# Fitting a minibinder to a Nudix hydrolase surface

How do you cover a protein surface where greasy aromatic rings sit among charged side chains and exposed backbone groups? Burying the rings is attractive, but every polar group that loses its water needs a new partner. That is the problem posed by this site on a Nudix hydrolase domain-containing protein from Bacteroidota.

Target sequence: MTKRFNIRVYALISNGAGEILVSDEMRHGRAFTKFPGGGLEWGEGLKTALERELMEELGLACQVGRLFYVNDFFQASAFRAEDQLLSFYYEASTIDPSGIPATQHAYPLLEEGEKFRWLEVKTIRPEMFTFPIDQVVAAMLRSQPE

Starting binder sequence: GIDELKAEVFERFMEGPQNVPPQIRAAKRLIRRIKAALAEDPESERLGHILNNANVLLWALENGPDVEDPQ

Co-folded model of the target and the binder:
Amino acid sequence: MTKRFNIRVYALISNGAGEILVSDEMRHGRAFTKFPGGGLEWGEGLKTALERELMEELGLACQVGRLFYVNDFFQASAFRAEDQLLSFYYEASTIDPSGIPATQHAYPLLEEGEKFRWLEVKTIRPEMFTFPIDQVVAAMLRSQPE
Amino acid sequence: GIDELKAEVFERFMEGPQNVPPQIRAAKRLIRRIKAALAEDPESERLGHILNNANVLLWALENGPDVEDPQ
């Protein structure tokens, strides 16, 4: 069995109205909520990988800003016990937040797919996110003075 | 209470993989406790989120090698 690092990059995208972008997904009959992003590919820098993921997911260019958080504790992937997660969360922006394909849809999703939603930071709770490192970030966002 | 159940879900899946069949059994017992709490407070959105999360994480633990990692 091969132990490996699984490097993830995620975006904290604000719309300037106290909301942050989240992804609601349904896969294989399981619904979950995450921040937008994905895996680092060999040969990419972290910001370049996040720019690629955001273009793929949102269809628009985003500027990747400062590093907000990276987990400083051991976390195995829930899906692959031999994968150790290192998840990097960057602030990100676009000049046109209204161009982001966000909707007001019911969640958790009932059908296969992915939809984006604006979530109010003032009421964000860790359990709104499915996976452990996202929950830590949600708690940090809730605790920020604003 | 709700905060203890939330903390147990988080802790259960943060401990890492040690002894998978006992870990799966313990997770299933925790899910039953969450379901019992939800039955006493069926309008609780927080307990609904906690239950959904626990179900997803248990499913990941049981089936992870067969699916693409969404994390």
């Amino acid at each position: 069995m091969t132990k490996r690092f699984n490097i993830r990059v995620y975006a904290l995208i604000s719309n300037g109205a106290g909301e942050i972008l989240v992804s609601d997904e349904m896969r294989h009959g399981r619904a979950f909520t995450k921040f937008p992003g994905g895996g680092l590919e060999w040969g990419e820098g972290l910001k370049t990988a996040l720019e690629r993921e955001l273009m793929e997911e949102l269809g628009l260019a985003c500027q990747v800003g400062r590093l907000f958080y990276v987990n400083d504790f051991f976390q195995a992937s829930a899906f692959r016990a031999e994968d150790q997660l290192l998840s990097f969360y960057y602030e990100a922006s676009t000049i046109d937040p209204s161009g982001i394909p966000a909707t007001q849809h019911a969640y958790p999703l009932l059908e296969e797919g992915e939809k984006f939603r604006w979530l109010e930071v003032k009421t964000i709770r860790p359990e709104m996110f499915t996976f452990p490192i996202d929950q830590v970030v949600a708690a940090m966002l809730r605790s920020q003075p604003e | 209470g709700i905060d203890e159940l939330k903390a147990e879900v988080f802790e259960r899946f943060m401990e890492g993989p040690q002894n998978v069949p006992p870990q799966i059994r313990a997770a299933k017992r925790l899910i039953r406790r969450i379901k019992a709490a939800l039955a006493e407070d069926p309008e609780s959105e927080r307990l609904g989120h906690i239950l959904n999360n626990a179900n997803v994480l248990l499913w990941a633990l049981e089936n992870g090698p067969d699916v693409e990692d969404p994390q």

The 71-residue minibinder faces the target with helix 1, helix 3 and a C-terminal tail. All structures and binding effects here come from computation, with nothing measured. Each round mutates the best design so far, called the parent, and mutations always refer to the binder.

## Helix 1 and the surrounding interface

Problem 1: In which direction do Phe10Arg, Met14Ala and Asn53Asp shift affinity?

Solution: Sharply downward, the prediction says, with no reliable bound structure. In the parent, Phe10 and Met14 of helix 1 cover target Pro132, Gln135, Val136 and Phe73. Asn53 of helix 3 hydrogen-bonds to target Thr130 and the backbone of Glu127 and Phe129. Aspartate lacks asparagine's donor group, though lost hydrophobic packing could matter just as much.

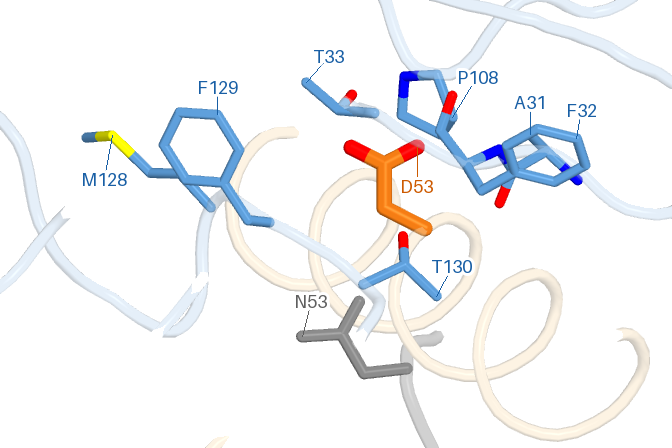
Asn53Asp overlaid on the parent's pose, with the old side chain gray, the new one orange, and target residues including Met128, Phe129 and Thr130 blue. The close-ups each come from a single predicted structure, whose polar contacts are dashed; the text follows the consensus of the predictions, so the two can differ.

Problem 2: How would Phe10Ile alone change the interaction?

Solution: It is predicted to weaken it greatly, leaving the binder's placement uncertain. Isoleucine is still hydrophobic, but its shorter, branched shape probably cannot replace a flat ring against target Pro132, Gln135 and Val136.

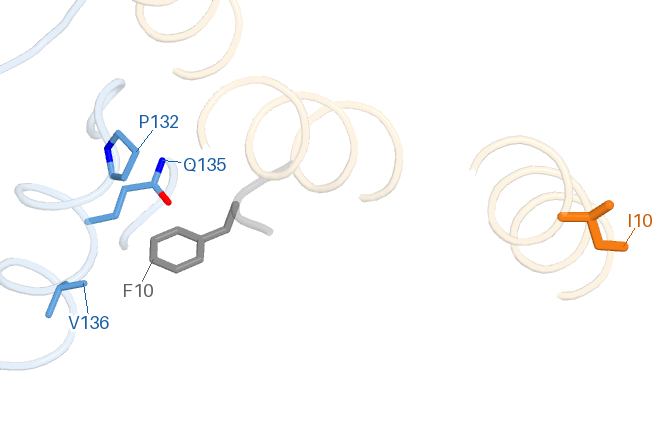
Phe10Ile overlaid on the parent's pose, beside target Pro132, Gln135 and Val136.

Problem 3: What verdict would you give Phe13Ala, Asn52Glu and Asp69Ala?

Solution: Very unfavourable; modelled binding falls and no convincing complex forms. The parent's Phe13 backbone hydrogen-bonds to target Gln75, its Asn52 to the backbone of target Ala31, and its Asp69 to target Ser77. Both helices and the tail change together, so the cause stays open.

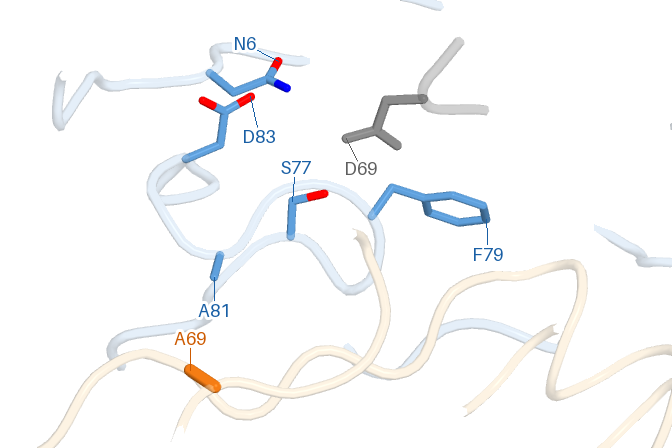
Asp69Ala overlaid on the parent's pose, near target Ser77, Phe79 and Asp83.

## Where helix 3 leads into the tail

Problem 4: Which way does Ala60Thr move affinity?

Solution: Predicted affinity drops steeply, and the docking becomes unreliable. Ala60 on helix 3 nestles against target Ala78 and Phe79, where there may be room for little more than a methyl group.

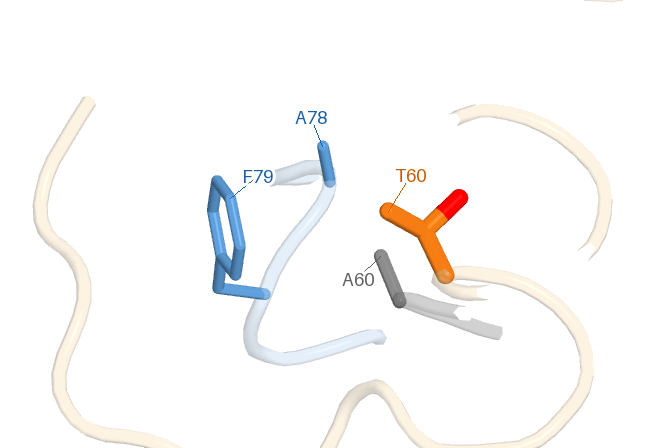
Ala60Thr beside target Ala78 and Phe79.

Problem 5: What would Ala60Arg do to the interaction?

Solution: It would weaken it severely in the model, which finds no settled fit. Arginine brings length and charge to the same nonpolar contact with target Ala78 and Phe79. Threonine and arginine both outsize alanine, which points to crowding.

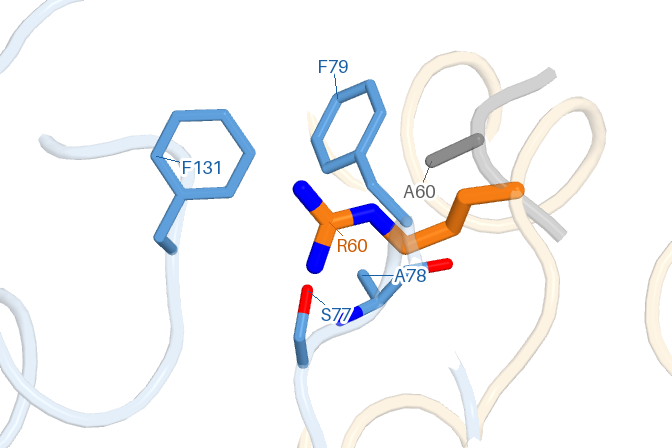
Ala60Arg overlaid on the parent's pose, near target Ala78, Phe79 and Phe131.

Problem 6: How would you judge Val67Ala?

Solution: Strongly unfavourable for computed binding, with no dependable pose. Val67 in the tail leans on target Phe79, and trimming it plausibly removes hydrophobic surface that holds the tail down.

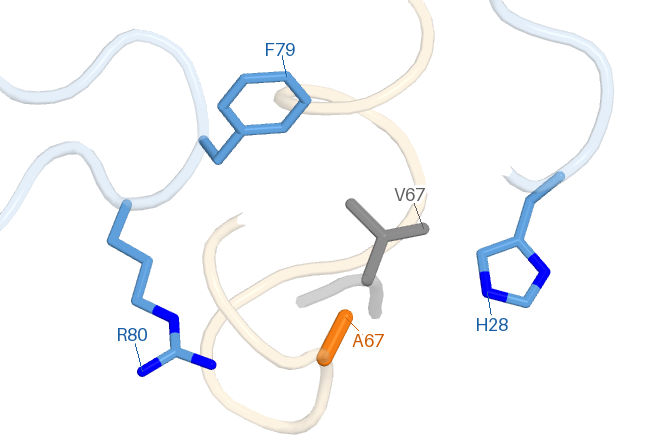
Val67Ala near target His28, Phe79 and Arg80.

## Across the helices and tail

Problem 7: Where do Lys6Ile, Val56Pro and Pro70Leu take affinity?

Solution: Far lower, by prediction, and the binding geometry is unresolved. The parent's Lys6 touches target Glu127, its Val56 meets target Thr130 and Phe131, and its Pro70 sits among target Phe32, Phe79 and Phe131. A proline inside helix 3 could disrupt backbone hydrogen bonding, but this round does not isolate it.

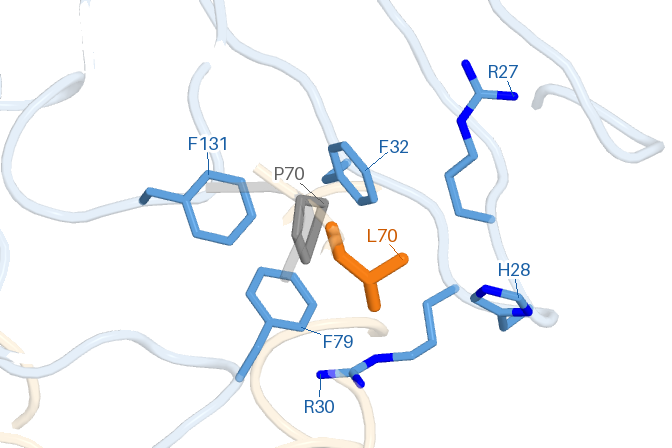
Pro70Leu among target Arg27, Phe32, Phe79 and Phe131.

Problem 8: How would Phe13His, Asn52Val and Pro65Met alter the interaction?

Solution: They are expected to weaken it greatly, and no trustworthy complex emerges. Valine cannot make the side-chain hydrogen bond from binder Asn52 to target Ala31, and histidine makes helix 1 more polar. Binder Pro65 only grazes target Phe79, so its contacts explain little.

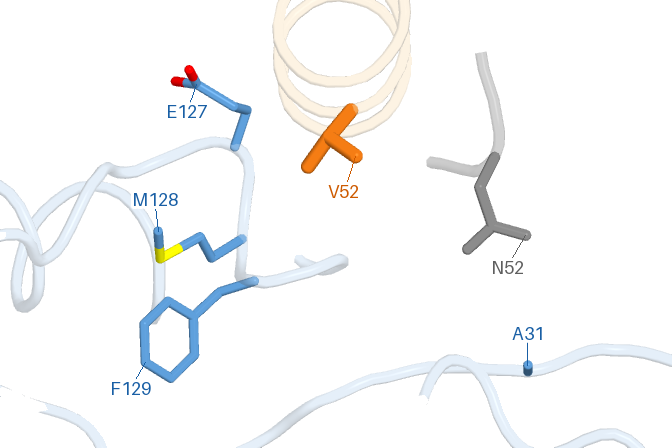
Asn52Val overlaid on the parent's pose, near target Ala31 and Met128.

Problem 9: What is your verdict on Asn53Ser, Leu57Lys and Pro70Ala?

Solution: Heavily unfavourable; predicted binding falls, without a clear pose. Serine may be too short for Asn53's bonds to the target backbone, lysine puts charge where Leu57 meets target Phe131, and alanine offers the target's rings less surface than proline. Any of these could contribute.

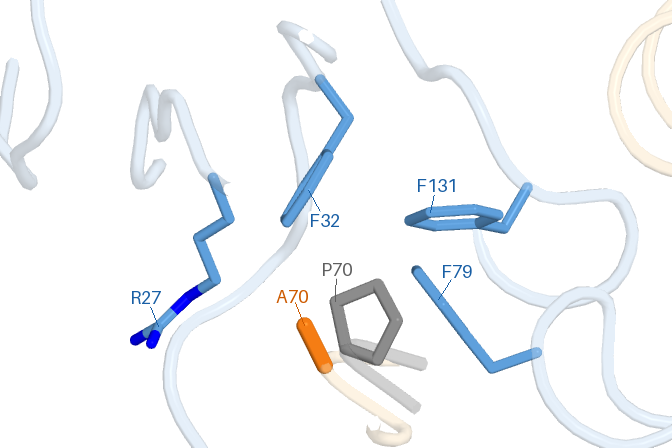
Pro70Ala beside target Arg27, Phe32, Phe79 and Phe131.

Problem 10: In which direction do Phe10Leu, Phe13Val and Gln71Met push affinity?

Solution: A long way down in the calculation, which cannot place the binder reliably. Helix 1 gives up aromatic rings, including the one on target Pro132. Methionine might mimic the packing of binder Gln71 on target Phe79, Leu85 and Phe131, but hardly its hydrogen bond to target Ser77. The starting design is still the parent.

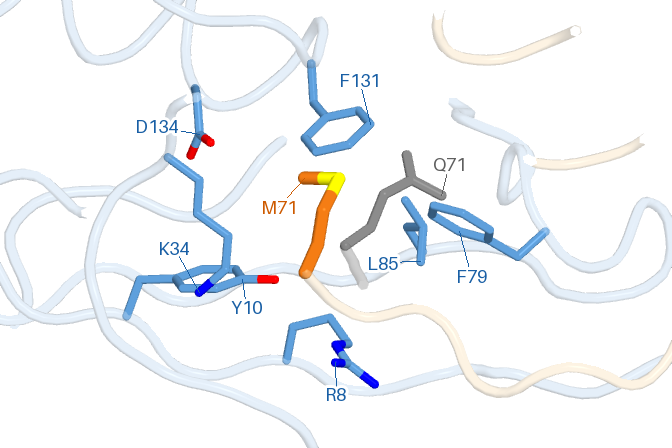
Gln71Met among target Tyr10, Phe79, Leu85 and Phe131.

Problem 11: How would Lys6Glu, Val67Leu and Pro70Ile change the interaction?

Solution: They are predicted to strengthen it greatly, and all three enter the new parent. Leu67 keeps the contact with target Phe79, perhaps covering it better, which would fit the loss with alanine. Ile70 retains the aromatic contacts and adds target Arg27, but loses a backbone hydrogen bond to target Lys34. Glu6 sits near target Glu127, a like-charge pairing that hardly explains a gain.

Elsewhere, binder Phe13 trades its bond to target Gln75 for packing on Phe131 and Pro132, and binder Arg46 loses its salt bridge to target Glu127. No single mutation can claim the credit.

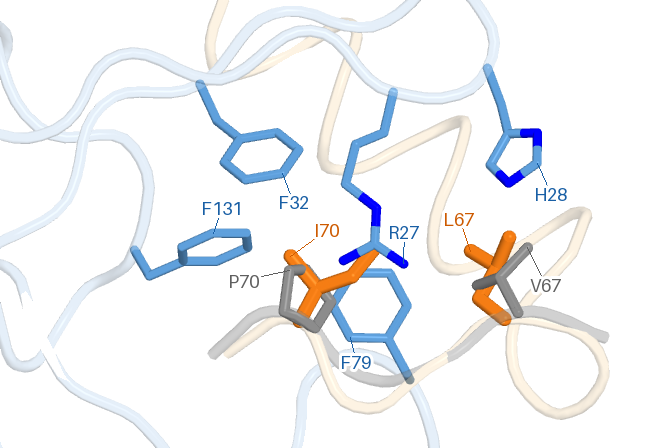
Pro70Ile and Val67Leu beside target Arg27, Phe32, Phe79 and Phe131.

## Around the target's aromatic cluster

Problem 12: How do you rate Asn52Phe, Ile70Gln and Gln71Trp?

Solution: Very unfavourable; computed binding goes down. Phe52 replaces the hydrogen bond to target Ala31 with packing. Gln70 leaves the aromatic cluster for a bond to target His28, while Trp71 packs broadly but loses the bonds to target Tyr10, Lys34 and Ala78. Extra bulk apparently cannot repay the displaced interactions.

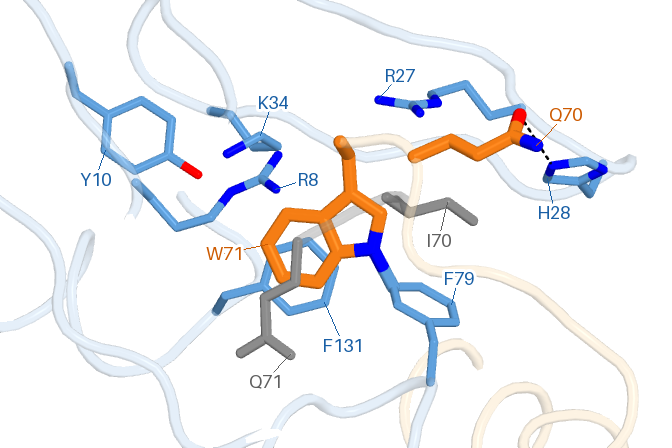
Gln71Trp and Ile70Gln near target Arg8, His28, Lys34 and Phe79, with the parent overlaid on the new pose.

Problem 13: Which way does Ile70Pro shift affinity?

Solution: Upward; predicted affinity rises, and this becomes the parent. Proline gives up packing on target Arg27 but keeps Phe32, Phe79 and Phe131. The backbones of binder Leu67 and Glu68 gain hydrogen bonds to target Arg80 and Arg27, respectively, and binder Glu45 forms a salt bridge with target Arg125. Proline's rigid ring may preshape the tail. The reversion also suggests that round 11's gain comes from Lys6Glu, Val67Leu or both.

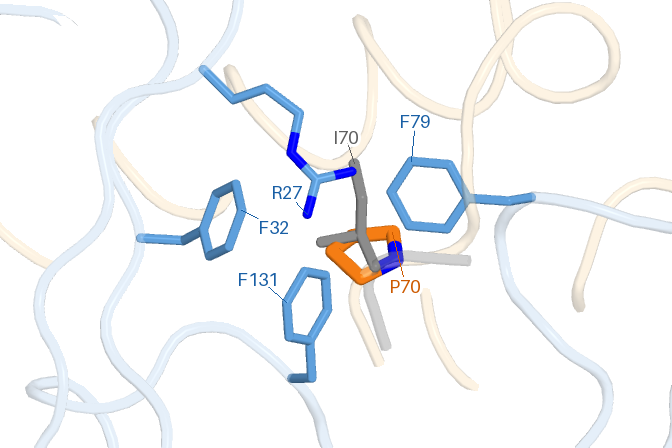
Ile70Pro among target Arg27, Phe32, Phe79 and Phe131.

Problem 14: What would Pro65Ile do to the interaction?

Solution: It would weaken it sharply, according to the model. In this parent, Pro65 at the end of helix 3 makes a backbone hydrogen bond to target Arg80, whereas isoleucine only brushes Phe79 and Arg80 on the target. Proline probably sets the backbone's path into the tail.

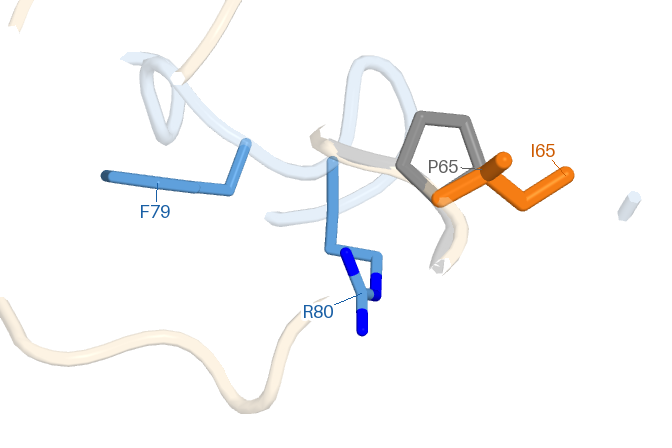
Pro65Ile beside target Phe79 and Arg80.

Problem 15: What verdict do Glu15Tyr, Leu67His and Gln71Leu earn?

Solution: Strongly unfavourable for predicted binding. Tyr15 on helix 1 finds a new contact with target Phe74, but His67 lets go of target Phe79 and Arg80. Leu71 still packs among the rings and gains a backbone bond to target Arg8, while losing those to target Tyr10, Lys34 and Ser77. The tail's losses plausibly outweigh the gains.

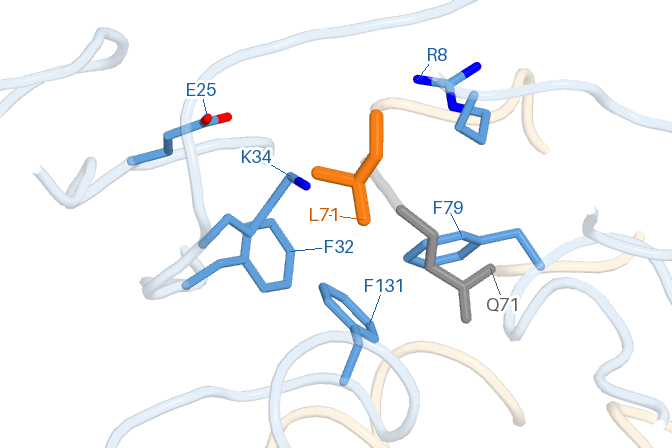
Gln71Leu near target Arg8, Lys34, Phe79 and Phe131, with the parent overlaid on the new pose.

Problem 16: Where does affinity go with Arg46Lys, Trp59Tyr and Glu68Ile?

Solution: It is expected to fall steeply. Trp59 on helix 3 spans target Arg27, His28, Arg30, Phe32 and Phe79, of which the smaller tyrosine keeps only Arg30. Ile68 loses the backbone bond to target Arg27, while Lys46 preserves the contact with target Glu127. The lost indole is a reasonable suspect, though it is not tested alone.

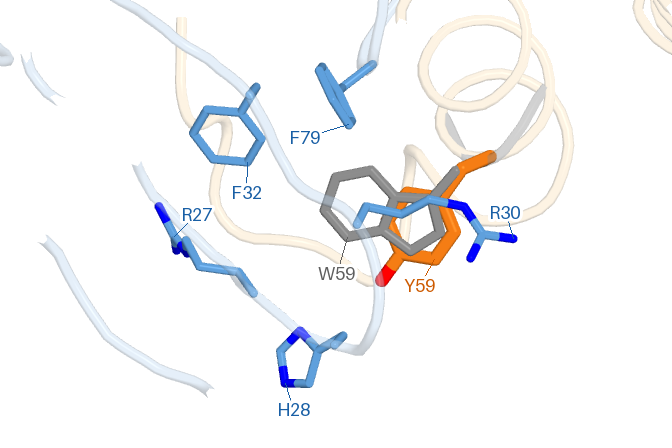
Trp59Tyr against target Arg27, His28, Arg30, Phe32 and Phe79.

## The edges of the helical face

Problem 17: How would Glu6Ala, Arg12Met and Asn52Ser affect the interaction?

Solution: They strengthen it in the prediction, and all three are carried forward. Ala6 removes a negative charge near target Glu127, which regains its salt bridge with binder Arg46, although binder Glu45 loses its own to target Arg125. Ser52 keeps the bond to target Ala31, and position 12 makes no lasting contact before or after. Relief of repulsion is a plausible explanation, but the credit belongs to the group.

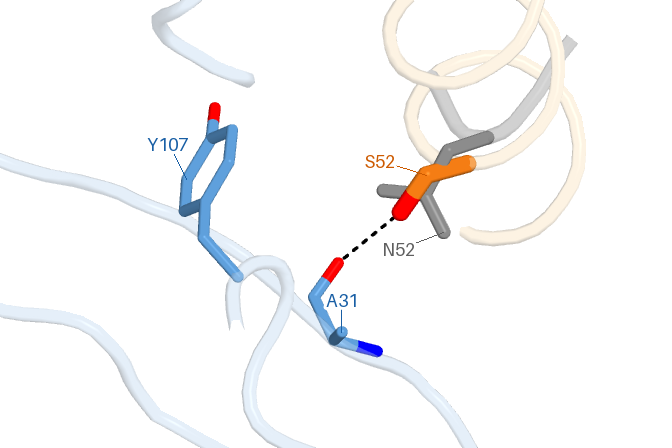
Asn52Ser beside target Ala31 and Tyr107.

Problem 18: How would you judge Met14Leu?

Solution: Neutral; modelled binding is about flat, so the parent keeps methionine. Leucine loses target Phe73 but retains packing on target Pro132 and the backbone bond to Gln75. The Phe73 contact may therefore be dispensable.

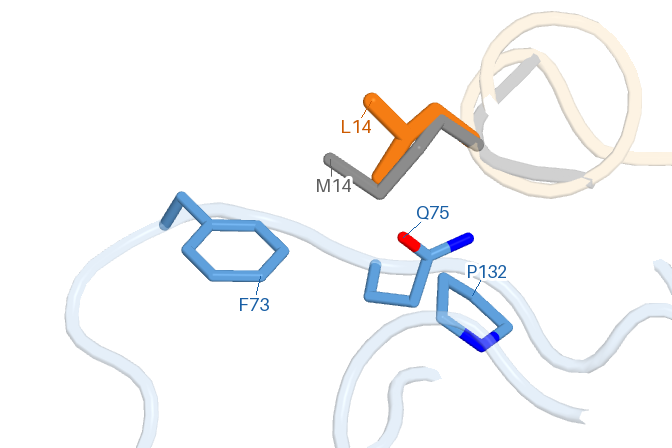
Met14Leu near target Phe73, Gln75 and Pro132.

Problem 19: In which direction do Arg46Met, Ile50Arg and Pro65Ala move affinity?

Solution: Far downward, by prediction. The salt bridge to target Glu127 moves along helix 3 from position 46 to Arg50, where isoleucine supplied nonpolar packing. Ala65 loses the backbone bond to target Arg80. That echoes Pro65Ile, though the relocated charge may also contribute.

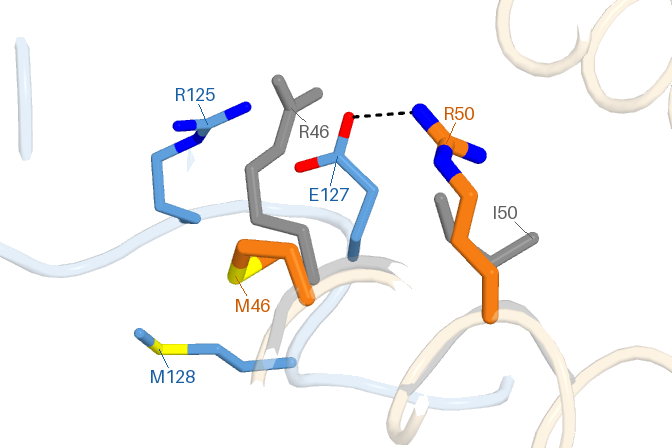
Arg46Met and Ile50Arg beside target Arg125, Glu127 and Met128.

## The whole interface

The best design comes from round 17 and is predicted to bind far better than the start. Its net mutations are Lys6Ala, Arg12Met, Asn52Ser and Val67Leu.

Final binder sequence: GIDELAAEVFEMFMEGPQNVPPQIRAAKRLIRRIKAALAEDPESERLGHILSNANVLLWALENGPDLEDPQ

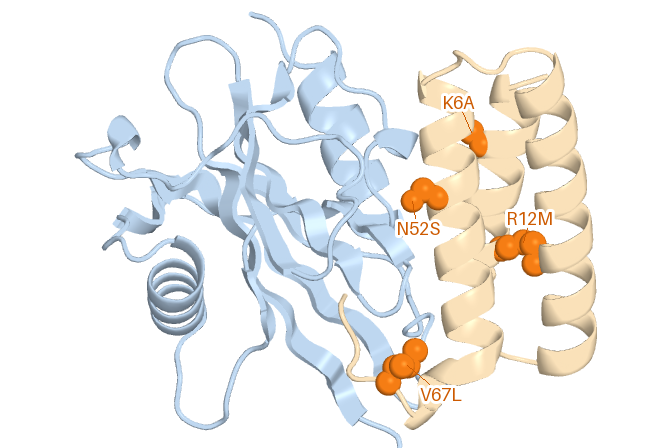
The final complex, with the target pale blue, the binder pale orange and side chains that differ from the start as orange spheres.

The predictions favor a closely fitted hydrophobic cover for target Phe32, Phe79 and Phe131. On the binder, single mutations support a small Ala60, a rigid Pro70, Pro65 leading into the tail, and more bulk than alanine at 67, where the best design has leucine. Val56 and the broad Trp59 complete the cover, though they are changed only in combinations. On helix 1, the predictions favor aromatic Phe10, with Phe13 packing alongside and either methionine or leucine at 14.

Around that core, the favored designs keep neutral hydrogen-bonding side chains at binder positions 52, 53 and 71, and the best offers target Glu127 an arginine at 46 with no acid at 6. The predictions argue against enlarging Ala60, shrinking the aromatic anchors or replacing Pro65 and Pro70, and, more tentatively, against adding charge to the packed face or trading hydrogen bonds for bulk.